How does a small protein grip a site made largely of loops, where small nonpolar side chains lie among polar groups and exposed backbone? Any polar group it buries needs a new partner in place of water. The target here is a bacterial CENP-V/GFA domain-containing protein, and the binder is a helical miniprotein of 63 residues.

Target sequence: MRVTGACQCGEIRYQAEVDPQAVGICHCTDCQRLTGSAYRVTVAALSGQFQLLTGEAKSYRKMGDSGRPSHQFFCGHCGSPMWRESADGEIGLRLGCIDQRRALAPTHQSFGKSALPFVFALQQLPENRDN

Starting binder: NIDLEALSPSELVEAFIQMLEKNGMPEFAEQWREYLADFSEEEIERVVAKQGNAWRAMIRYYQ

Backbone model:
């Protein structure tokens, strides 16, 4: 399935073909830090089906749990975390940058032991409906 | 008011795709139809086993 994505400021834009059944949540502490959020949501691009259309992302190289490097790509202007590239060249897109994100849903999750407990109780929080 | 828990897997797929059409995503709705077009009933059940609860939440939100 074809998607488009952009950072918050719009300087970086991409297109990709994705597997809509490969939408993963990662609760690990590295993903919490790298995203600045309670968890990371990643949509897998099909091999060789990612194209940067405009702009140039910055990257941060991190050793993965497998001992193999991964590169975290983000917008140098607005800071949006946008995708990761594995050592094999596989692309994982951050859900929040995908224009079609309302039509993509997580299919699996990992590292639930480090999940922040409130994640499992969001519907119990009071909601301000004036937004 | 539709009871989303009572829908069959194929009925839930249709409800999800119709939600996309009604909410300004008709092209992506068509991509979902094409992606699932050759899926067997058993394959549709497996998709819904993974994503069905999220789809029910999305449908309820956009009603």
């Amino acid at each position: 399935m074809r998607v488009t994505g952009a950072c918050q400021c719009g300087e970086i834009r991409y297109q990709a073909e994705v597997d809509p059944q490969a939408v993963g949540i990662c609760h690990c502490t590295d993903c919490q830090r790298l995203t600045g959020s309670a968890y990371r949501v990643t949509v897998a691009a099909l091999s060789g089906q990612f194209q940067l259309l405009t702009g140039e992302a910055k990257s941060y190289r991190k050793m993965g749990d497998s001992g193999r490097p991964s590169h975290q790509f983000f917008c140098g202007h607005c800071g949006s975390p946008m995708w990761r590239e594995s050592a094999d060249g596989e692309i994982g897109l951050r859900l929040g940058c995908i224009d079609q994100r309302r039509a993509l849903a997580p299919t699996h999750q990992s590292f639930g032991k480090s999940a922040l407990p409130f994640v499992f109780a969001l519907q119990q929080l009071p909601e301000n409906r004036d937004n | 008011n539709i009871d989303l828990e009572a829908l069959s897997p194929s009925e839930l797929v249709e409800a999800f795709i119709q939600m996309l059409e009604k909410n300004g995503m008709p092209e992506f709705a068509e991509q979902w139809r094409e992606y699932l077009a050759d899926f067997s009933e058993e394959e549709i059940e497996r998709v819904v086993a993974k994503q069905g609860n999220a789809w029910r939440a999305m449908i309820r939100y956009y009603q």

Nothing here is measured: structures and binding outcomes alike are computational predictions. Each round edits the reference, meaning the best design so far. Edited residues always belong to the binder.

Problem: Round 1 makes F39M, V47L and Y62F. Loop residue Phe39 and helix 3's Val47 graze target Gln21, while Tyr62, also in helix 3, rests on target Arg102. Do the edits compromise predicted binding?

Solution: Yes, they compromise it, and the start remains the reference. No reliable pose emerges, so contacts cannot explain the loss.

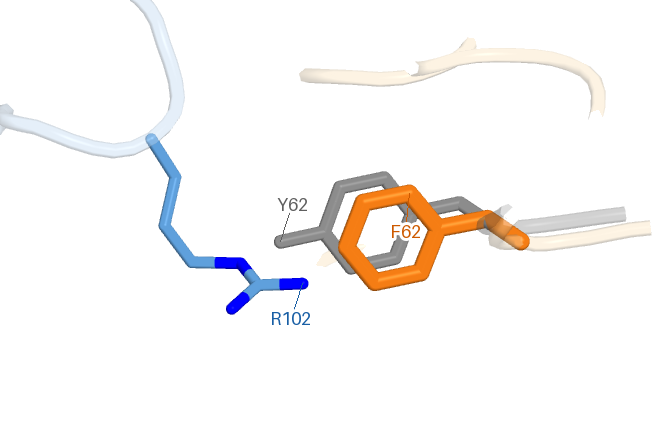
Y62F beside target Arg102, with the old side chain gray, the new one orange and target residues blue. These views use one predicted model apiece and draw its polar contacts as dashes; the text goes by what most predictions agree on, which may be fewer bonds.

Problem: Round 2 makes Q31H, F39Y and W55L. Gln31 in helix 2 touches target Met1 and Arg2, hydrogen-bonding to the latter's backbone. Phe39 brushes target Gln21, and helix 3's Trp55 brushes Ala105. Would predicted binding differ?

Solution: Yes, it is predicted to weaken. The pose is uncertain, but histidine may not reproduce glutamine's hydrogen-bond geometry.

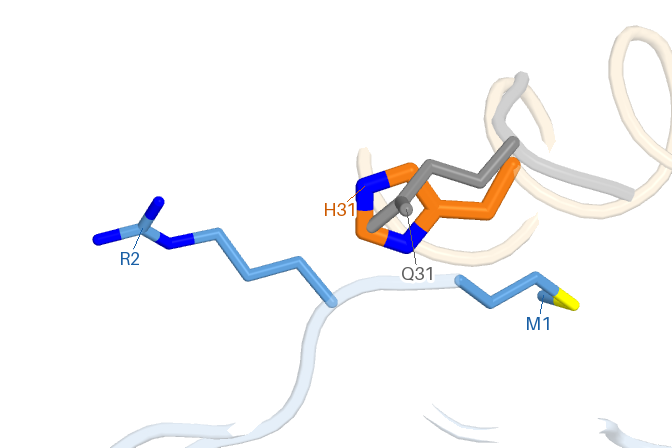
Q31H, overlaid on the reference pose, near target Met1 and Arg2.

Problem: Round 3 makes F16W, Y35F and F39L. Phe16 in helix 1 meets target Ala103. Tyr35 in helix 2 covers target Met1, Pro20 and Gln21 and hydrogen-bonds to that glutamine, which Phe39 grazes. Will the target be held less tightly in the prediction?

Solution: Yes, less tightly, with no dependable modelled pose. Losing tyrosine's hydrogen-bonding hydroxyl may contribute.

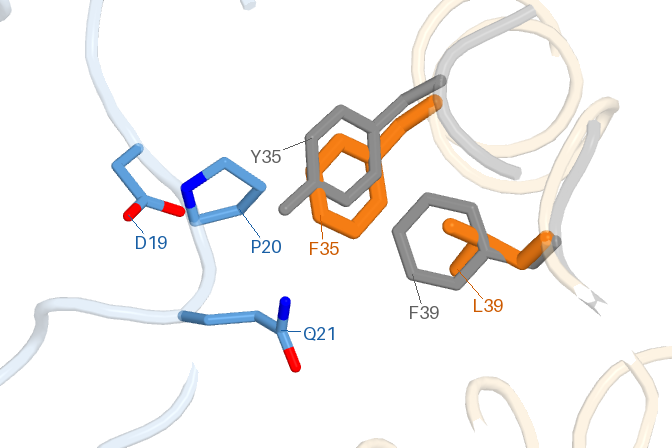
Y35F and F39L near target Asp19, Pro20 and Gln21.

Problem: Round 4 makes Y35N, K50E and Y62P. Tyr35 bonds to target Gln21, helix 3's Lys50 skims target Gln21, Pro106 and Thr107, and Tyr62 meets Arg102. Could the edits boost predicted affinity?

Solution: No, they likely reduce it. The placement is unresolved, though asparagine has less reach than tyrosine and proline may fray the helix end.

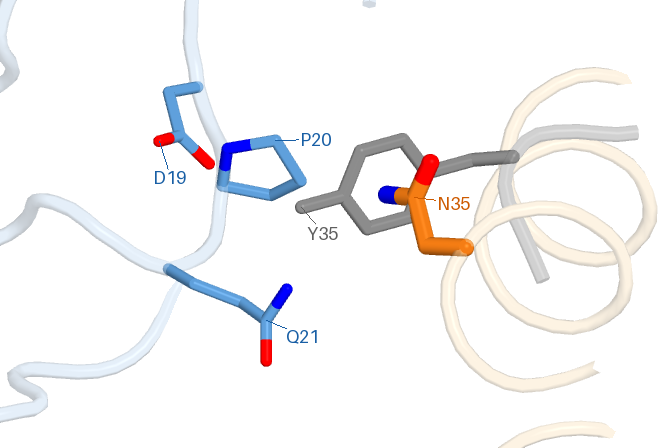
Y35N near target Asp19, Pro20 and Gln21.

Problem: Round 5 makes Q31W, Y35I and Q51Y. Gln31 and Tyr35 hydrogen-bond to target Arg2 and Gln21 respectively. Gln51 in helix 3 bonds to the target backbone at Pro20 and Ala105 and touches Thr107. Say whether this hurts or helps predicted binding.

Solution: It hurts, and no trustworthy pose appears. The large new rings may fit poorly so near the target backbone.

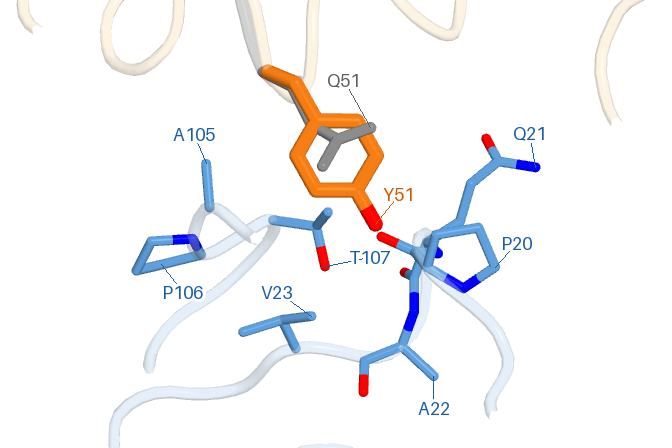
Q51Y, overlaid on the reference pose, near target Pro20, Ala105 and Thr107.

Problem: Round 6 makes F16A, Y35E and M58Y. Phe16 touches target Ala103, Tyr35 covers Pro20, and helix 3's Met58 lies against target Arg102 and Ala103. True or false: predicted binding no longer matches the reference's.

Solution: True, it is predicted to be weaker. The geometry is uncertain, but alanine and glutamate plausibly sacrifice nonpolar packing at these positions.

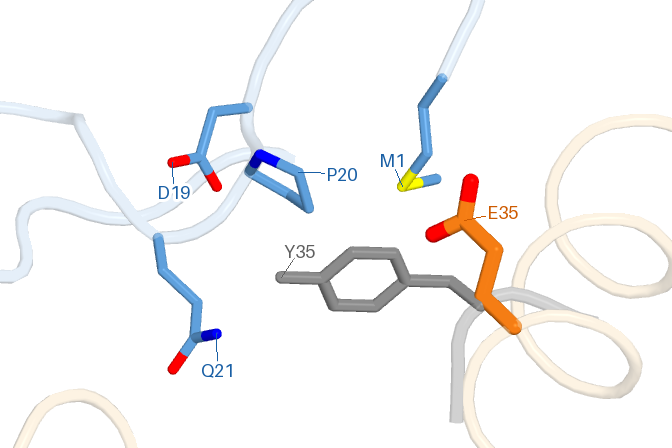
Y35E, overlaid on the reference pose, near target Met1, Asp19, Pro20 and Gln21.

Problem: Round 7 makes Y35H, Q51W and Y62D. Tyr35 bonds to target Gln21, Gln51 bridges target Pro20 and Ala105, and Tyr62 leans on Arg102. Do the edits compromise predicted binding?

Solution: Yes, they do. Aspartate could in principle pair with arginine, but there is no credible pose to show this or explain the loss.

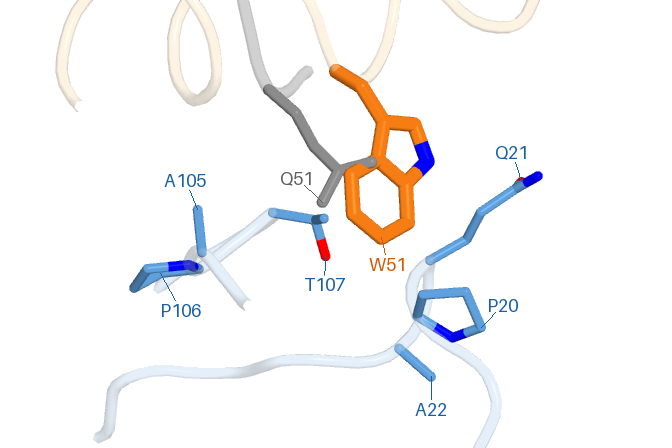
Q51W near target Pro20, Ala105 and Thr107.

Problem: Round 8 makes F39L, K50L and Q51N. Phe39 and Lys50 lightly touch target Gln21, while Gln51 bonds to the target backbone. Would modelled binding change?

Solution: Yes, it weakens in the model, leaving the pose unsettled. Asparagine may be too short for glutamine's bonds while offering little nonpolar surface in exchange.

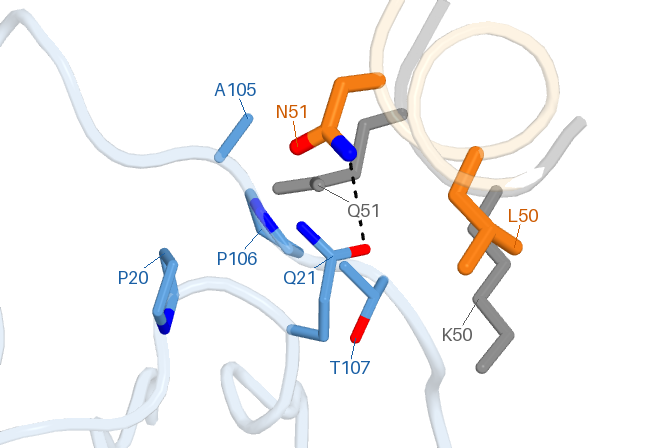
Q51N and K50L near target Pro20, Gln21, Ala105 and Thr107.

Problem: Round 9 makes L20E, Y35M and Y62F. Leu20 in helix 1 sits against target Ala103, Tyr35 against Pro20 and Tyr62 against Arg102. Will the predicted grip loosen?

Solution: Yes, it is expected to loosen. No firm pose results, but a charge beside alanine's methyl group could be costly, as could losing Tyr35.

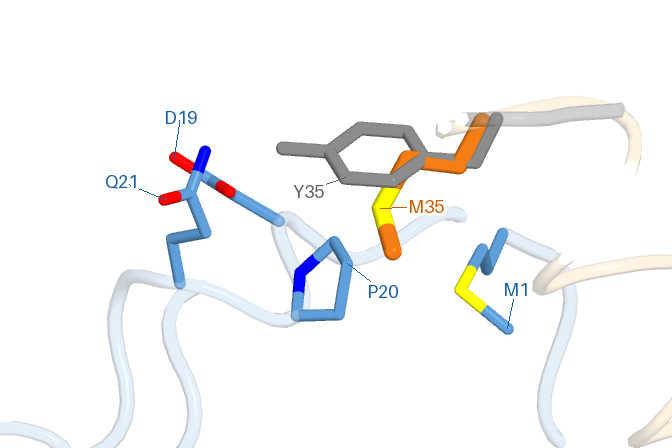
Y35M, overlaid on the reference pose, near target Met1, Pro20 and Gln21.

Problem: Round 10 makes E27D, W32Y and L36F, all in helix 2. Trp32 covers target Met1 and Pro20 and hydrogen-bonds to the Ala103 backbone. Glu27 and Leu36 make no lasting target contact. Could this boost predicted affinity?

Solution: Yes, it likely does, and all three edits enter the reference. Tyr32 keeps tryptophan's contacts, including the hydrogen bond, while Asp27 and Phe36 stay off the target. The smaller ring may fit better, or the other edits may steady the binder; the contacts do not say which.

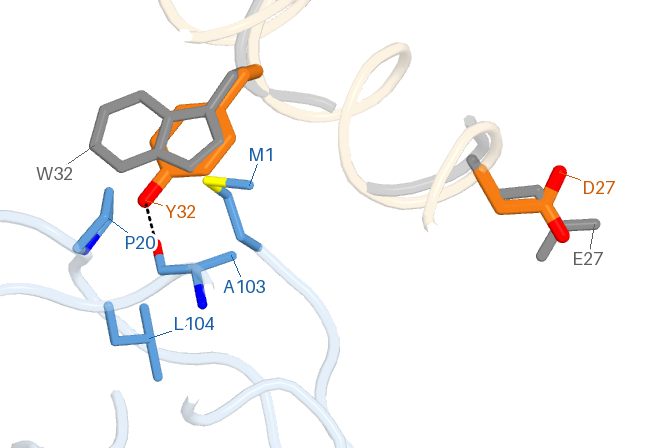
W32Y and E27D, with target Met1, Pro20, Ala103 and Leu104.

Problem: Round 11 makes F16W and Q51L. Phe16 touches target Ala103, while Gln51 bonds to the target backbone and meets Thr107. Say whether this hurts or helps predicted binding.

Solution: It helps, and both edits carry forward. Trp16 stays on Ala103, and Leu51 lies against target Ala105 and Thr107. Binder Lys50 now bonds to target Gln21 and presses on Thr107, while binder Asn23 loses its backbone hydrogen bond with Arg102 and binder Met58 leaves Ala103. The new contacts may outweigh the lost bonds. F16W also appears in round 3's loss, so accompanying edits evidently matter.

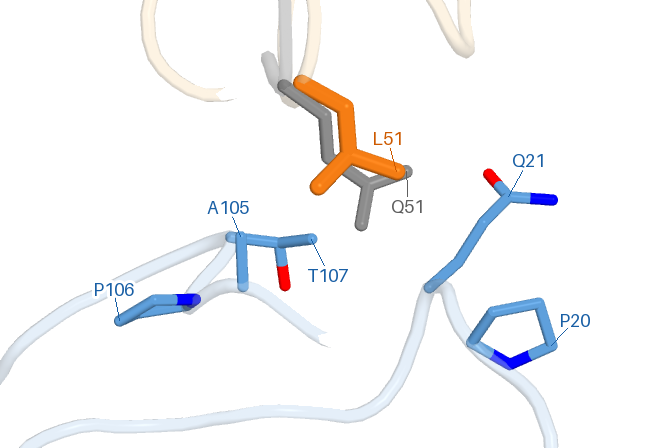
Q51L near target Pro20, Ala105 and Thr107.

Problem: Round 12 makes Y35F and L51E. Tyr35 now hydrogen-bonds to target Asp19 and Gln21, and Leu51 touches target Ala105 and Thr107. True or false: predicted binding falls below the reference's.

Solution: True, and by a wide margin, so the reference stands. No reliable pose remains; deleting a bonding hydroxyl and burying a carboxylate are both plausible costs.

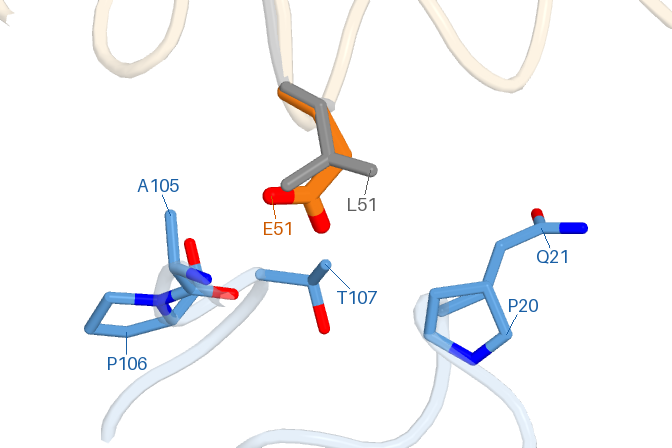
L51E, overlaid on the reference pose, near target Ala105 and Thr107.

Problem: Round 13 makes Y32K, Y35L and L51E. Both tyrosines cover target Met1 and Pro20 and supply hydrogen bonds, while Leu51 meets target Ala105 and Thr107. Do the edits compromise predicted binding?

Solution: Yes, severely. The placement is uncertain, but removing both rings and adding charges probably suits this nonpolar patch poorly.

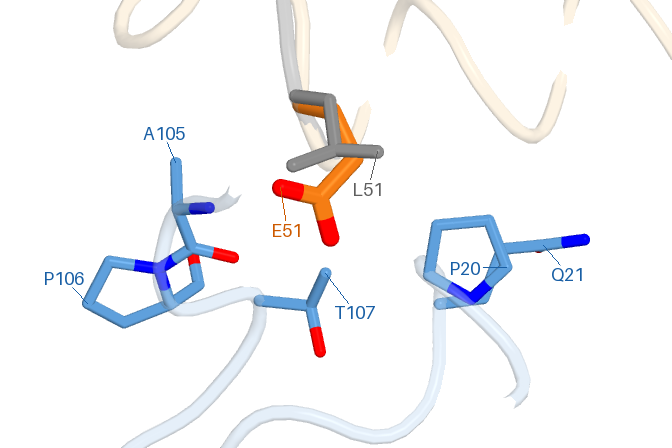
L51E, superimposed on the reference pose, with target Pro20, Ala105 and Thr107.

Problem: Round 14 makes Y35M, L51I and A54P. Tyr35 bonds to target Asp19 and Gln21, and Leu51 rests on target Ala105, which helix 3's Ala54 grazes. Would predicted binding differ?

Solution: Yes, it is predicted to be far weaker, with no settled pose. Proline may distort helix 3, compounding the loss of tyrosine's bonds.

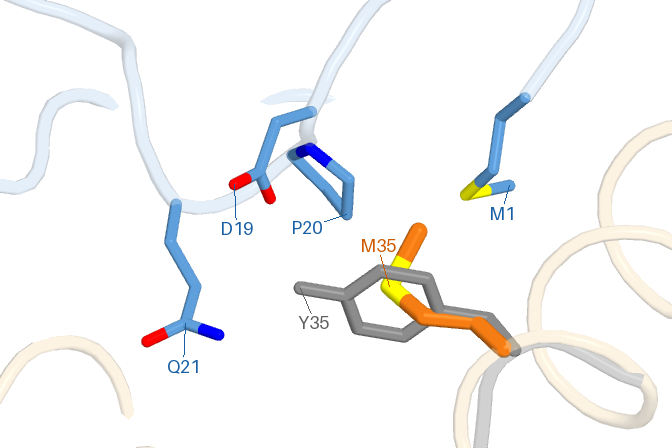
Y35M, overlaid on the reference pose, near target Asp19, Pro20 and Gln21.

Problem: Round 15 makes F28L and Y62L. Phe28 in helix 2 nestles among target Met1, Val3, Gln100, Ala103 and Leu104. Tyr62 lies on target Arg102 and now bonds to its backbone. Will the modelled complex be looser?

Solution: Yes, much looser in the prediction. Leu28 reaches only Gln100 and Ala103, Leu62 scarcely meets Arg102, and binder Tyr35 leaves target Met1. Lost contact without compensation is the likely cause.

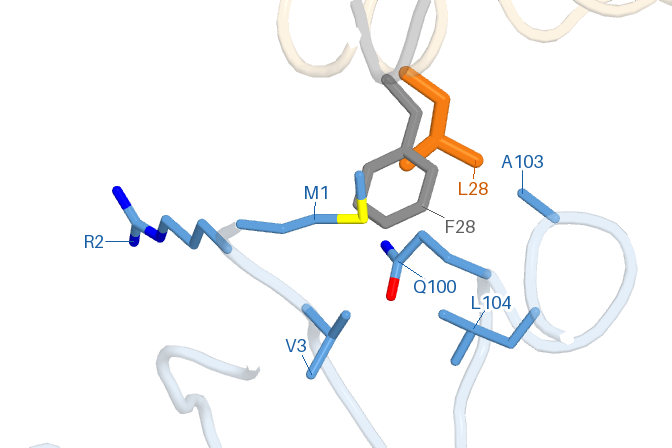
F28L near target Met1, Val3, Gln100, Ala103 and Leu104.

Problem: Round 16 makes F39L, K50Q and Y62W. Phe39 grazes target Gln21, Lys50 bonds to it and touches Thr107, and Tyr62 bonds to target Arg102's backbone. Could this raise predicted affinity?

Solution: No, it likely falls sharply. Gln50 and Trp62 keep their packing but lose the hydrogen bonds, which may explain the drop. Leu39 has no lasting contact, and binder Met25 shifts from target Arg102 to Gln100 and Ala103.

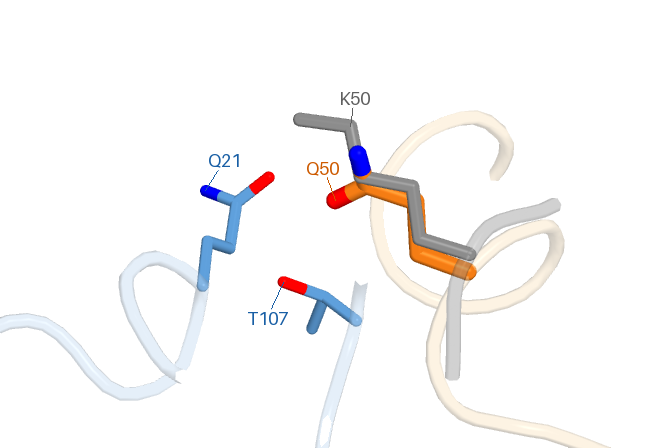
K50Q near target Gln21 and Thr107.

Problem: Round 17 makes L20F, F28V and K50P. Leu20 and Phe28 both touch target Ala103, and Lys50 engages target Gln21 and Thr107. Say whether this hurts or helps predicted binding.

Solution: It hurts greatly. No convincing pose emerges, though proline within helix 3 is a reasonable suspect because it interrupts backbone hydrogen bonding.

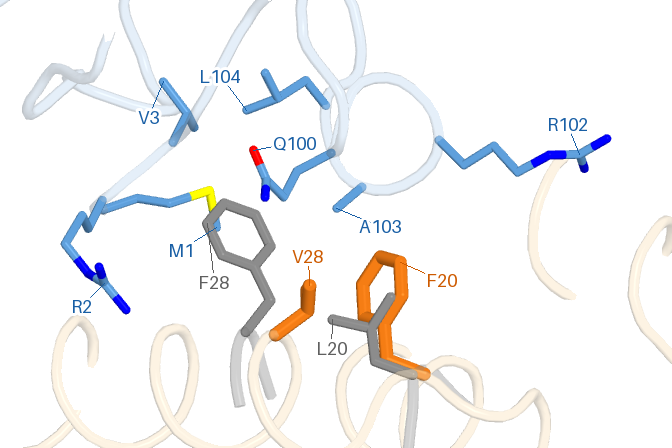
F28V and L20F near target Met1, Gln100, Arg102 and Ala103.

Problem: Round 18 makes F28E, V47A and A54S. Phe28 occupies the patch around target Met1 and Ala103, Val47 now rests on target Gln21, and Ala54 skims Ala105. True or false: predicted binding falls short of the reference's.

Solution: False; it is predicted to improve, and all three edits are kept. Ser54 touches target Ala105 and Pro106 and hydrogen-bonds to the latter's backbone. Glu28 retains target Met1, Gln100 and Ala103, and Ala47 retains Gln21. Binder Met25 and Met58 gain contact with Ala103 and Ala105 respectively, while Tyr35 loses target Met1 and Asp19, and Lys50 its bond to Gln21. Serine's new bond may offset these losses, although no variant isolates it.

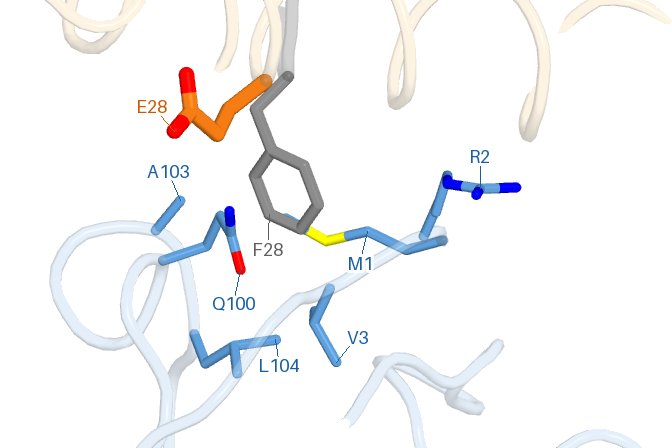
F28E near target Met1, Gln100 and Ala103.

The best design combines the edits of rounds 10, 11 and 18. It is predicted to bind far better than the start, with a confidently modelled interface.

Final binder: NIDLEALSPSELVEAWIQMLEKNGMPDEAEQYREYFADFSEEEIERAVAKLGNSWRAMIRYYQ

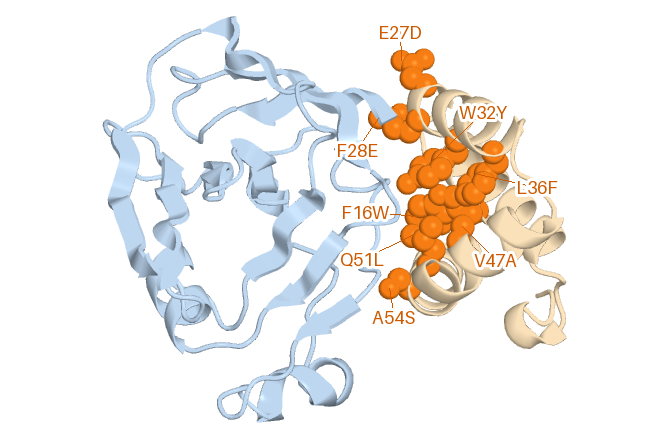
The final complex, with the target pale blue, the binder pale orange and side chains that differ from the start as orange spheres.

The predictions favor nonpolar cover for target Ala103, supplied by binder Trp16, Leu20 and Met25, and tyrosines at binder positions 32 and 35, whose rings cover target Pro20 while their hydroxyls can hydrogen-bond. They also favor bonds to the target backbone: Gln31 to Arg2, Tyr32 to Ala103 and Ser54 to Pro106. Along helix 3, Lys50 and Leu51 suit target Thr107, and Met58 suits Ala105. Binder position 28 need not be aromatic, at least alongside Ala47 and Ser54.

The predictions disfavor replacing Tyr35, putting proline in helix 3, or placing glutamate or a large ring at position 51. Every variant replacing Tyr62 also fares worse, although that residue is not among the final design's main contacts. Because edits always come in groups, these preferences are inferences from combinations.